# Shaping a nanobody against a molybdopterin synthase subunit

The target is the sulfur carrier subunit of molybdopterin synthase from a Myxococcales bacterium. Its binding site includes a strand running from Cys40 to Asp44, the neighboring Phe36 and Val46, and a helix bearing Asp53, Gln57, Gln60 and Leu61.

Target sequence: MVEGRFGVQTPFQTLSSDSRLMGIEVLLFGPLAESFGAECLRMDYVEGMRCADLHAQLHQLRPDLSSLLDSCRWAQNHRFVSLDSLVMRTDELAVIPPVAGG

The binder is a 126-residue nanobody, numbered sequentially rather than by an antibody convention.

Starting sequence: QVQLQESGGGLVQAGGSLTLSCAVSGLTFSTSNMGWFRQAPGKEREFVAAILSGSGSTYYTDSVKGRFTISRDNAKNTVFLQMNSLKPEDTAVYYCAARVFTLDYSAREIDISDYWGQGTQVTVSS

Computed backbone of the complex, before any changes:
Amino acid sequence: MVEGRFGVQTPFQTLSSDSRLMGIEVLLFGPLAESFGAECLRMDYVEGMRCADLHAQLHQLRPDLSSLLDSCRWAQNHRFVSLDSLVMRTDELAVIPPVAGG
Amino acid sequence: QVQLQESGGGLVQAGGSLTLSCAVSGLTFSTSNMGWFRQAPGKEREFVAAILSGSGSTYYTDSVKGRFTISRDNAKNTVFLQMNSLKPEDTAVYYCAARVFTLDYSAREIDISDYWGQGTQVTVSS
């Protein structure tokens, strides 16, 4: 929980949702983690969303990484999944870049 | 200065329709996830509908599926909630909400900011 970011300086809202209660954890690996500067991101969760929604959010956050993001695969609870996969709030998600060929 | 201003609420008979609008300024609307929440007297605020900026996907709480439609107009920085087949149980204050995500490279974290409108009353008479 990061209280300061939710309670600081929102002119029309003095109360913020706890992002840990409303978010989902997405693990980043390899060059993607290096480029974001983080190995784990907490992103928005809406019941019924699919991996494609989170993928699109990453594109919005880092449009300069679009090619890298498009080359990544998504894993859900340690299994590779398609972007159409339904996301559950308790899932562990990972975005895995391709391995470089030797 | 971020402002979310709802309009379109009022009194309507059961089975009727209303369209809520939420005009948004002071944030990057095109990259914000937008939603509608509602709070009935004596109850906690509950999720109603969301429209995600990246994918454009829409999501609804079960009790409104098939009756409510969320939409957005990025050119006008406005989100809408079309409410059809209204029931007395839909009576509540409806809040527009924006969730903004930005990367804070200095802090190496995602900044998640929630912004809320003042709310608009919807009353559905039996």

Every structure and outcome here comes from computation, not from measurement. Each round modifies the best design so far and is compared with it.

## CDR2 at the helix, CDR3 at the strand

Round 1 pairs S55R with F101K, and the predicted affinity falls far below that of the starting design. The binder's Ser55 hydrogen-bonds to the target's Asp53, while Phe101 in CDR3 rests against target Met43, Asp44 and Gln57. The variant has no reliable pose. Long, charged side chains may suit neither a short polar contact nor a partly greasy one, but either change could be responsible.

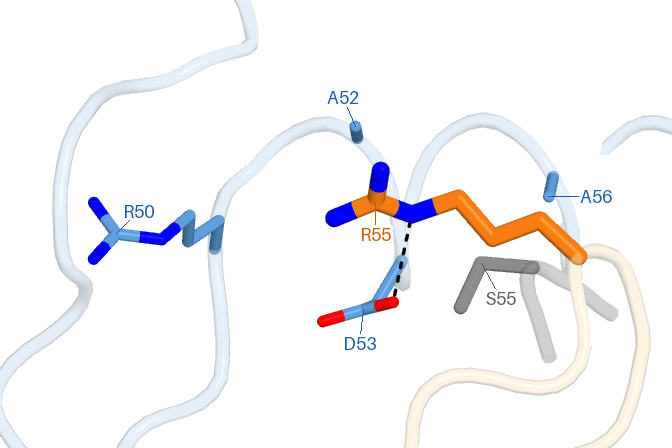
S55R near target Arg50, Asp53 and Ala56, with the old side chain gray, the new one orange and target residues blue. Only one of the repeated predictions is pictured each time, with dashes for its possible hydrogen bonds; the text counts only contacts that most of the models share.

In round 2, S53G and Y105W together are a large setback for predicted binding. Glycine removes the hydroxyl that binder Ser53 offers to target Gln60, and tryptophan replaces a tyrosine that hydrogen-bonds to target Arg62. With no trustworthy pose, their effects cannot be separated.

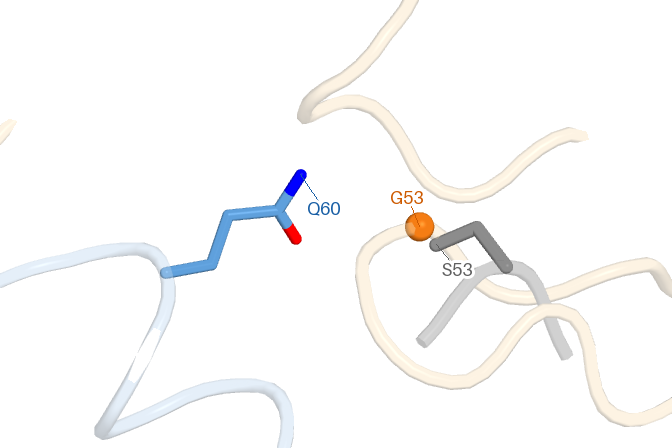
S53G beside target Gln60.

Round 3 combines G54L and I112L, which greatly loosen modelled binding. The backbone of binder Gly54 hydrogen-bonds to target Gln60, and Ile112 lies against target Arg42. Again the complex cannot be placed with confidence.

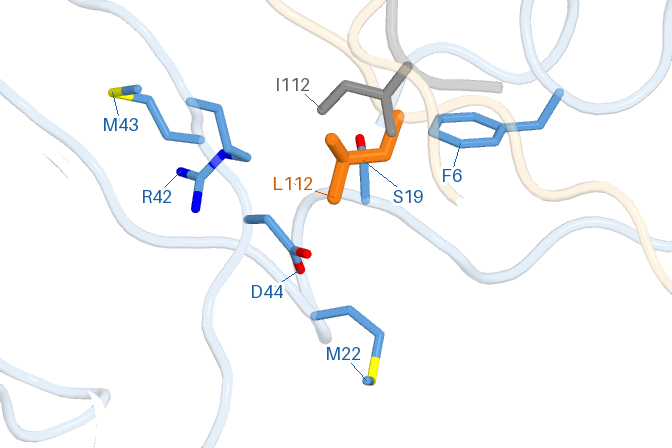
I112L laid onto the earlier pose, near target Met22, Arg42, Met43 and Asp44.

Round 4 tests I112L alone, and it is predicted to bind better than the start. Leucine keeps the contact with target Arg42 and adds Met43. The pose shifts, bringing a salt bridge from binder Asp111 to Arg42 and hydrogen bonds from Ser30 and Ser53 to the target helix, although Phe101 and Leu103 each lose a contact. I112L is kept, and its success points to G54L as the likely problem in round 3.

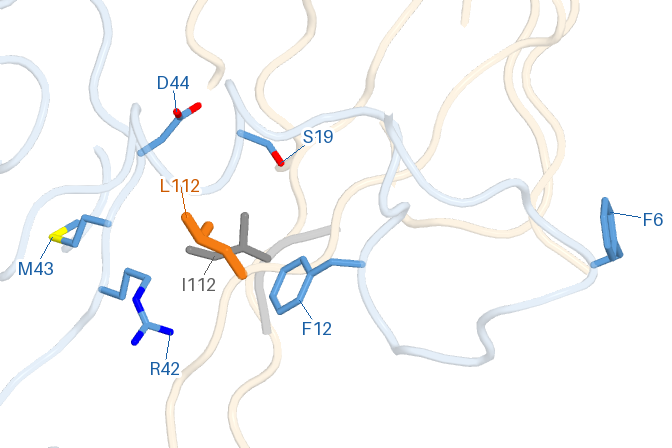
I112L among target Arg42, Met43 and Asp44.

With G54N and S113E in round 5, predicted affinity trails the best design so far by a wide margin. Binder Ser113 has no stable target contact to lose, and the variant yields no dependable pose. Both replacements of Gly54 have now accompanied large losses, so this turn may need glycine's small size or flexibility, though neither was tested alone.

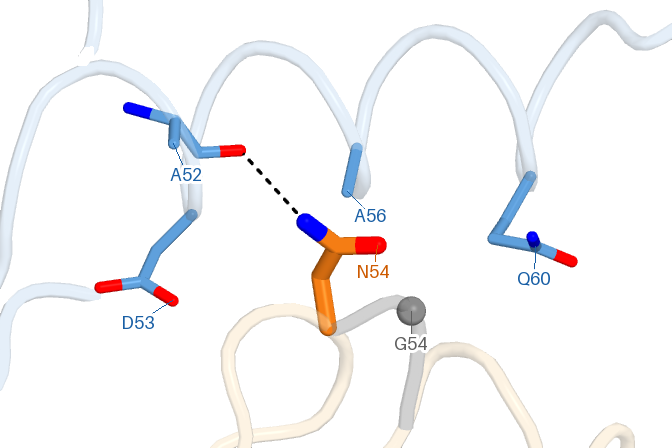
G54N near target Asp53, Ala56 and Gln60.

## CDR3 along the strand, with Asn33 and Tyr59 nearby

Round 6 introduces F101L, an improvement for predicted binding. Binder Phe101 touches target Met43, Gln57 and Leu61; in the shifted pose, leucine keeps only the two hydrophobic partners. A smaller nonpolar side chain may settle more comfortably between them. The change is carried forward.

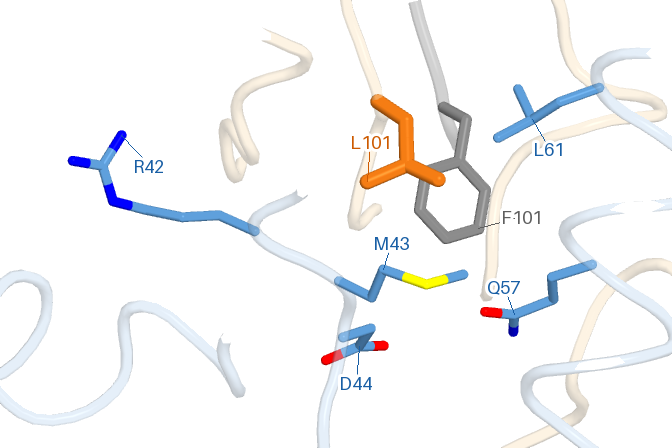
F101L near target Met43, Gln57 and Leu61.

In round 7, the reversion L112I sharply weakens modelled binding. Binder Leu112 by now lies against target Met22, Arg42 and Asp44. Isoleucine shifts the pose, touching Arg42 and Met43 and hydrogen-bonding to Ser19 through the backbone. The Met43 contact alone therefore seems unlikely to explain round 4. Shape probably matters, since isoleucine branches closer to the backbone than leucine does.

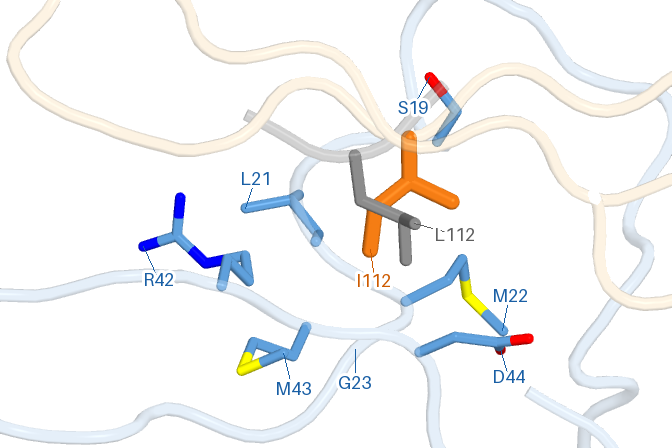
L112I near target Ser19, Met22, Arg42 and Asp44.

Round 8 brings N33T and Y59W, and the prediction is far worse than for the best design so far. Binder Asn33 in CDR1 hydrogen-bonds to target Asp44 and Gln57. Tyr59 in CDR2 covers target Val46, Gly48 and Met49 and hydrogen-bonds to Asp53. Threonine is shorter and tryptophan lacks the hydroxyl, but without a credible pose neither can be singled out.

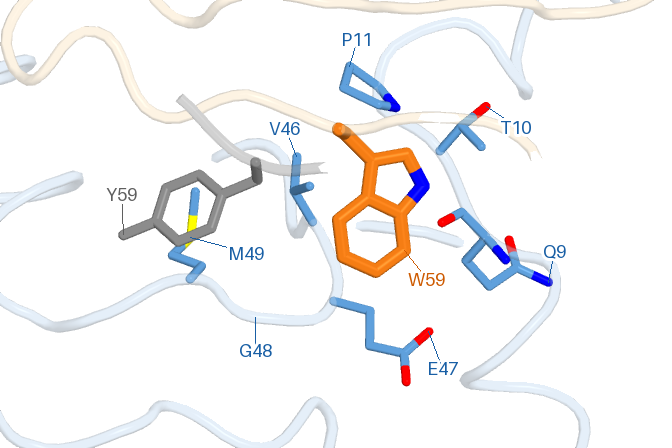
Y59W near target Val46, Gly48 and Met49.

In round 9, I110W with D114E gives a predicted affinity exceeding that of the best design so far. Like the isoleucine, binder Trp110 lies against target Phe36 and Leu41, and it adds a hydrogen bond to the Phe36 backbone. Glu114 just grazes target Met22, where aspartate made no lasting contact. The pose moves and Leu101 leaves target Met43. A large ring that also donates a hydrogen bond is a plausible source of the gain, but the pair shares the credit, and both are kept.

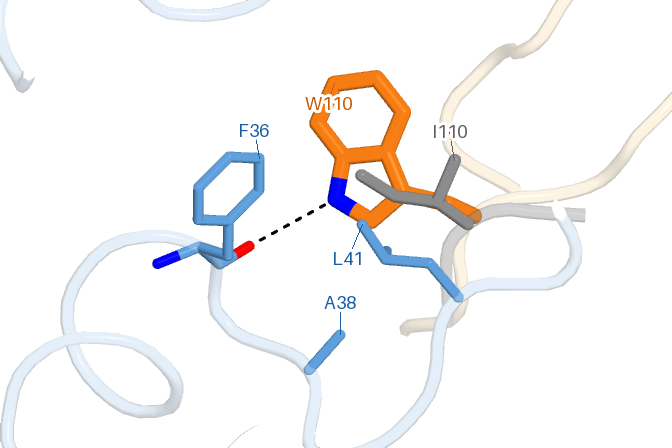
I110W beside target Phe36, Ala38 and Leu41.

## The edges of the interface

Round 10 makes L103A, a neutral change for predicted binding. Neither leucine nor alanine at this CDR3 position holds a consistent target contact, so the larger side chain appears dispensable. The pose adjusts, bringing binder Leu101 to target Met43, Tyr105 to Gly37 and the Arg108 backbone to Glu39, without a net benefit. The change is not adopted.

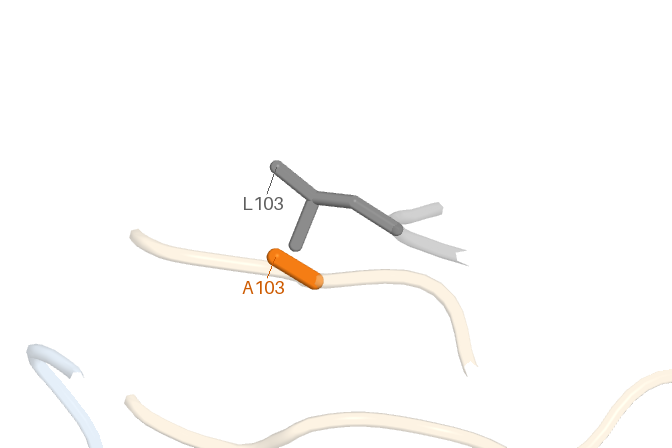
L103A, with no target residue close enough to be drawn.

In round 11, S30R preserves modelled binding. This CDR1 position already hydrogen-bonds to target Gln60 through its backbone, and arginine adds a side-chain bond. Binder Thr31 gains contact with target Leu61, while Tyr59 stops packing against Asp53. The exchange seems to balance out, and Ser30 stays.

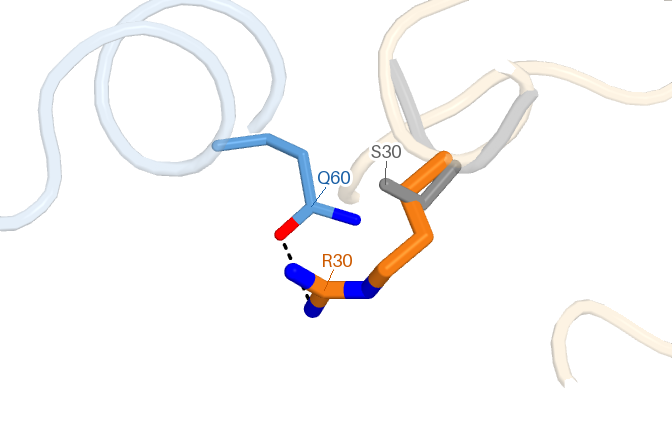
S30R beside target Gln60, with the old binder laid onto the new pose.

## Positions 110 and 112, and the approach to Asp44

Round 12 combines W110V and L112I, and is predicted to bind worse than the best design so far. Binder Val110 retains target Leu41 but loses both the packing and the hydrogen bond at Phe36. Ile112 touches target Arg42 instead of Asp44. New contacts from Leu101 and Leu103 in the shifted pose do not compensate. Because L112I was costly alone, this round cannot establish the value of tryptophan.

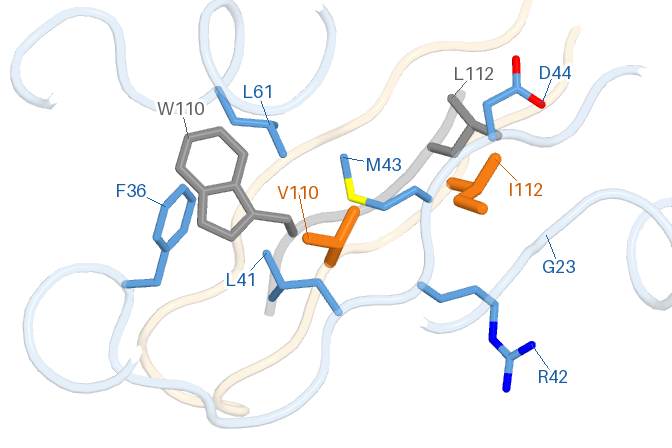
W110V and L112I near target Phe36, Leu41, Arg42 and Asp44.

With N33I and L52F in round 13, expected affinity drops far below that of the best design so far. Isoleucine cannot supply the side-chain hydrogen bond from binder Asn33 to target Asp44. Phenylalanine may also crowd the space where Leu52 meets target Val46 and Asp53. No convincing pose emerges to distinguish these possibilities.

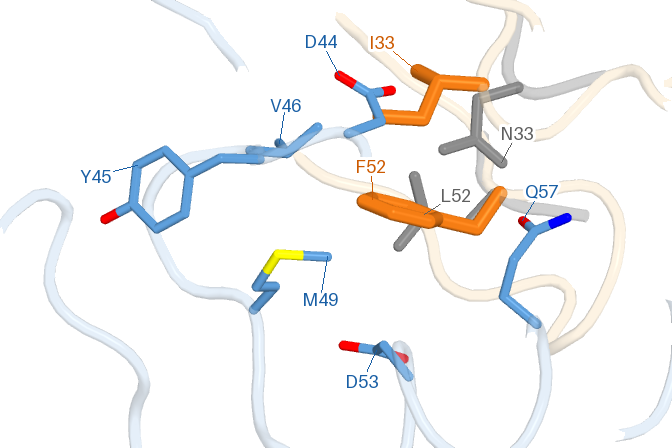
N33I and L52F laid onto the earlier pose, near target Asp44, Val46 and Asp53.

Round 14 tries N33Q alone, a setback for predicted binding. Glutamine still touches target Asp44, but the pose shifts and its hydrogen bond goes to Gln57 instead. Together with the threonine and isoleucine variants, this suggests that the position needs both asparagine's amide and its particular length.

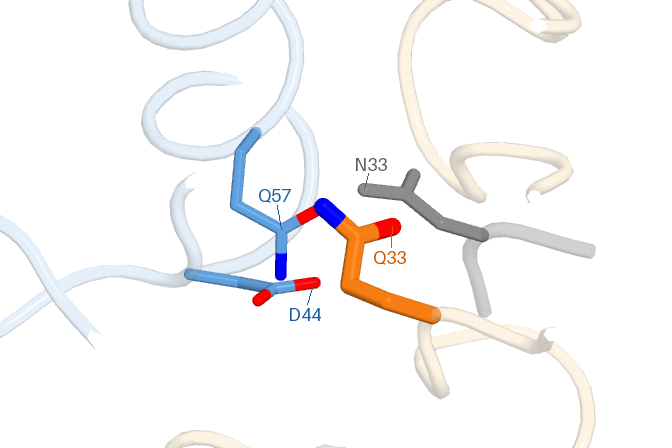
N33Q with target Asp44 and Gln57.

## Charged partners for CDR3

In round 15, L103A together with E109R tightens modelled binding. Binder position 103 remains out of steady contact, as Glu109 was. Arg109, however, forms a salt bridge with target Glu25 and leans on Cys40. As the pose shifts, Thr31, Leu101 and Tyr105 gain contacts and Tyr59 loses its packing on target Asp53. Since L103A alone was neutral, the gain probably comes from putting a positive charge near Glu25. Both changes are kept.

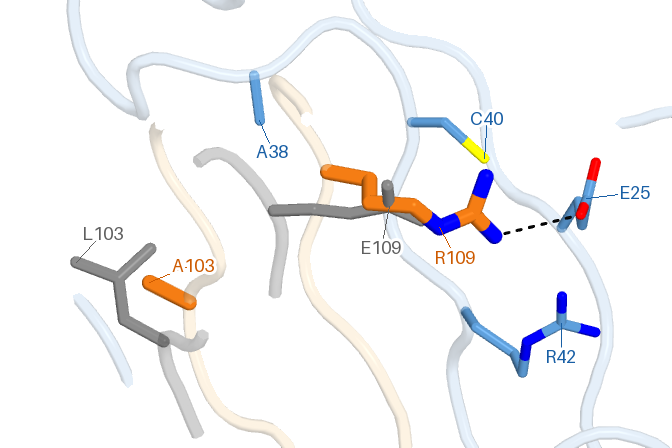
E109R and L103A, with target Glu25, Cys40 and Arg42.

Round 16 tests D111E, which is predicted to bind about as well as the best design so far. Binder Asp111 only brushes target Arg42, whereas the longer glutamate forms salt bridges with Arg20 and Arg42. The pose moves, however, and binder Ala50 loses target Val46 while Trp110 loses Leu61. Those losses may offset the new charge pairs, and Asp111 stays.

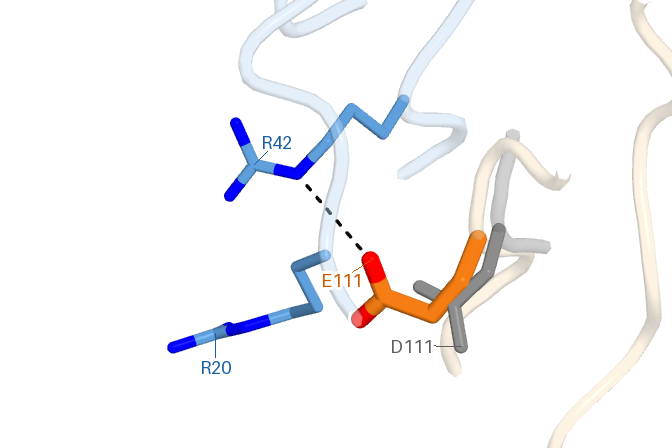
D111E with target Arg20 and Arg42.

## What this target wants

The best design overall comes from round 15 and carries F101L, L103A, E109R, I110W, I112L and D114E. It is predicted to bind far better than the start, with a confidently modelled interface.

Final sequence: QVQLQESGGGLVQAGGSLTLSCAVSGLTFSTSNMGWFRQAPGKEREFVAAILSGSGSTYYTDSVKGRFTISRDNAKNTVFLQMNSLKPEDTAVYYCAARVLTADYSARRWDLSEYWGQGTQVTVSS

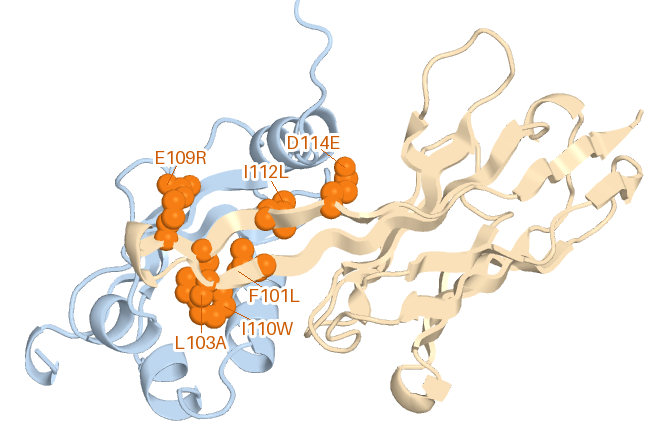
The whole final complex, with the target pale blue, the binder pale orange and side chains that differ from the start as orange spheres.

The predictions favor a CDR3 fitted closely along the target's strand: Leu101 against Met43, Leu112 against Met22, Arg42 and Asp44, and Arg109 paired with Glu25. Binder Trp110 covers target Phe36, Leu41 and Leu61 and makes backbone hydrogen bonds with the strand, although its benefit was never separated from that of Glu114.

They also favor keeping the polar anchors. Binder Asn33 and Arg99 hold target Asp44, while Ser55, Ser57 and Tyr59 hydrogen-bond to Asp53. Binder positions 30, 103 and 111 tolerate the changes tried, with no predicted gain from any one alone.

The clearest things to avoid are isoleucine at binder position 112 and glutamine at 33. Larger side chains at 52, 54, 55 or 59, glycine at 53, lysine at 101 and tryptophan at 105 also deserve caution, though their predicted losses all come from paired changes.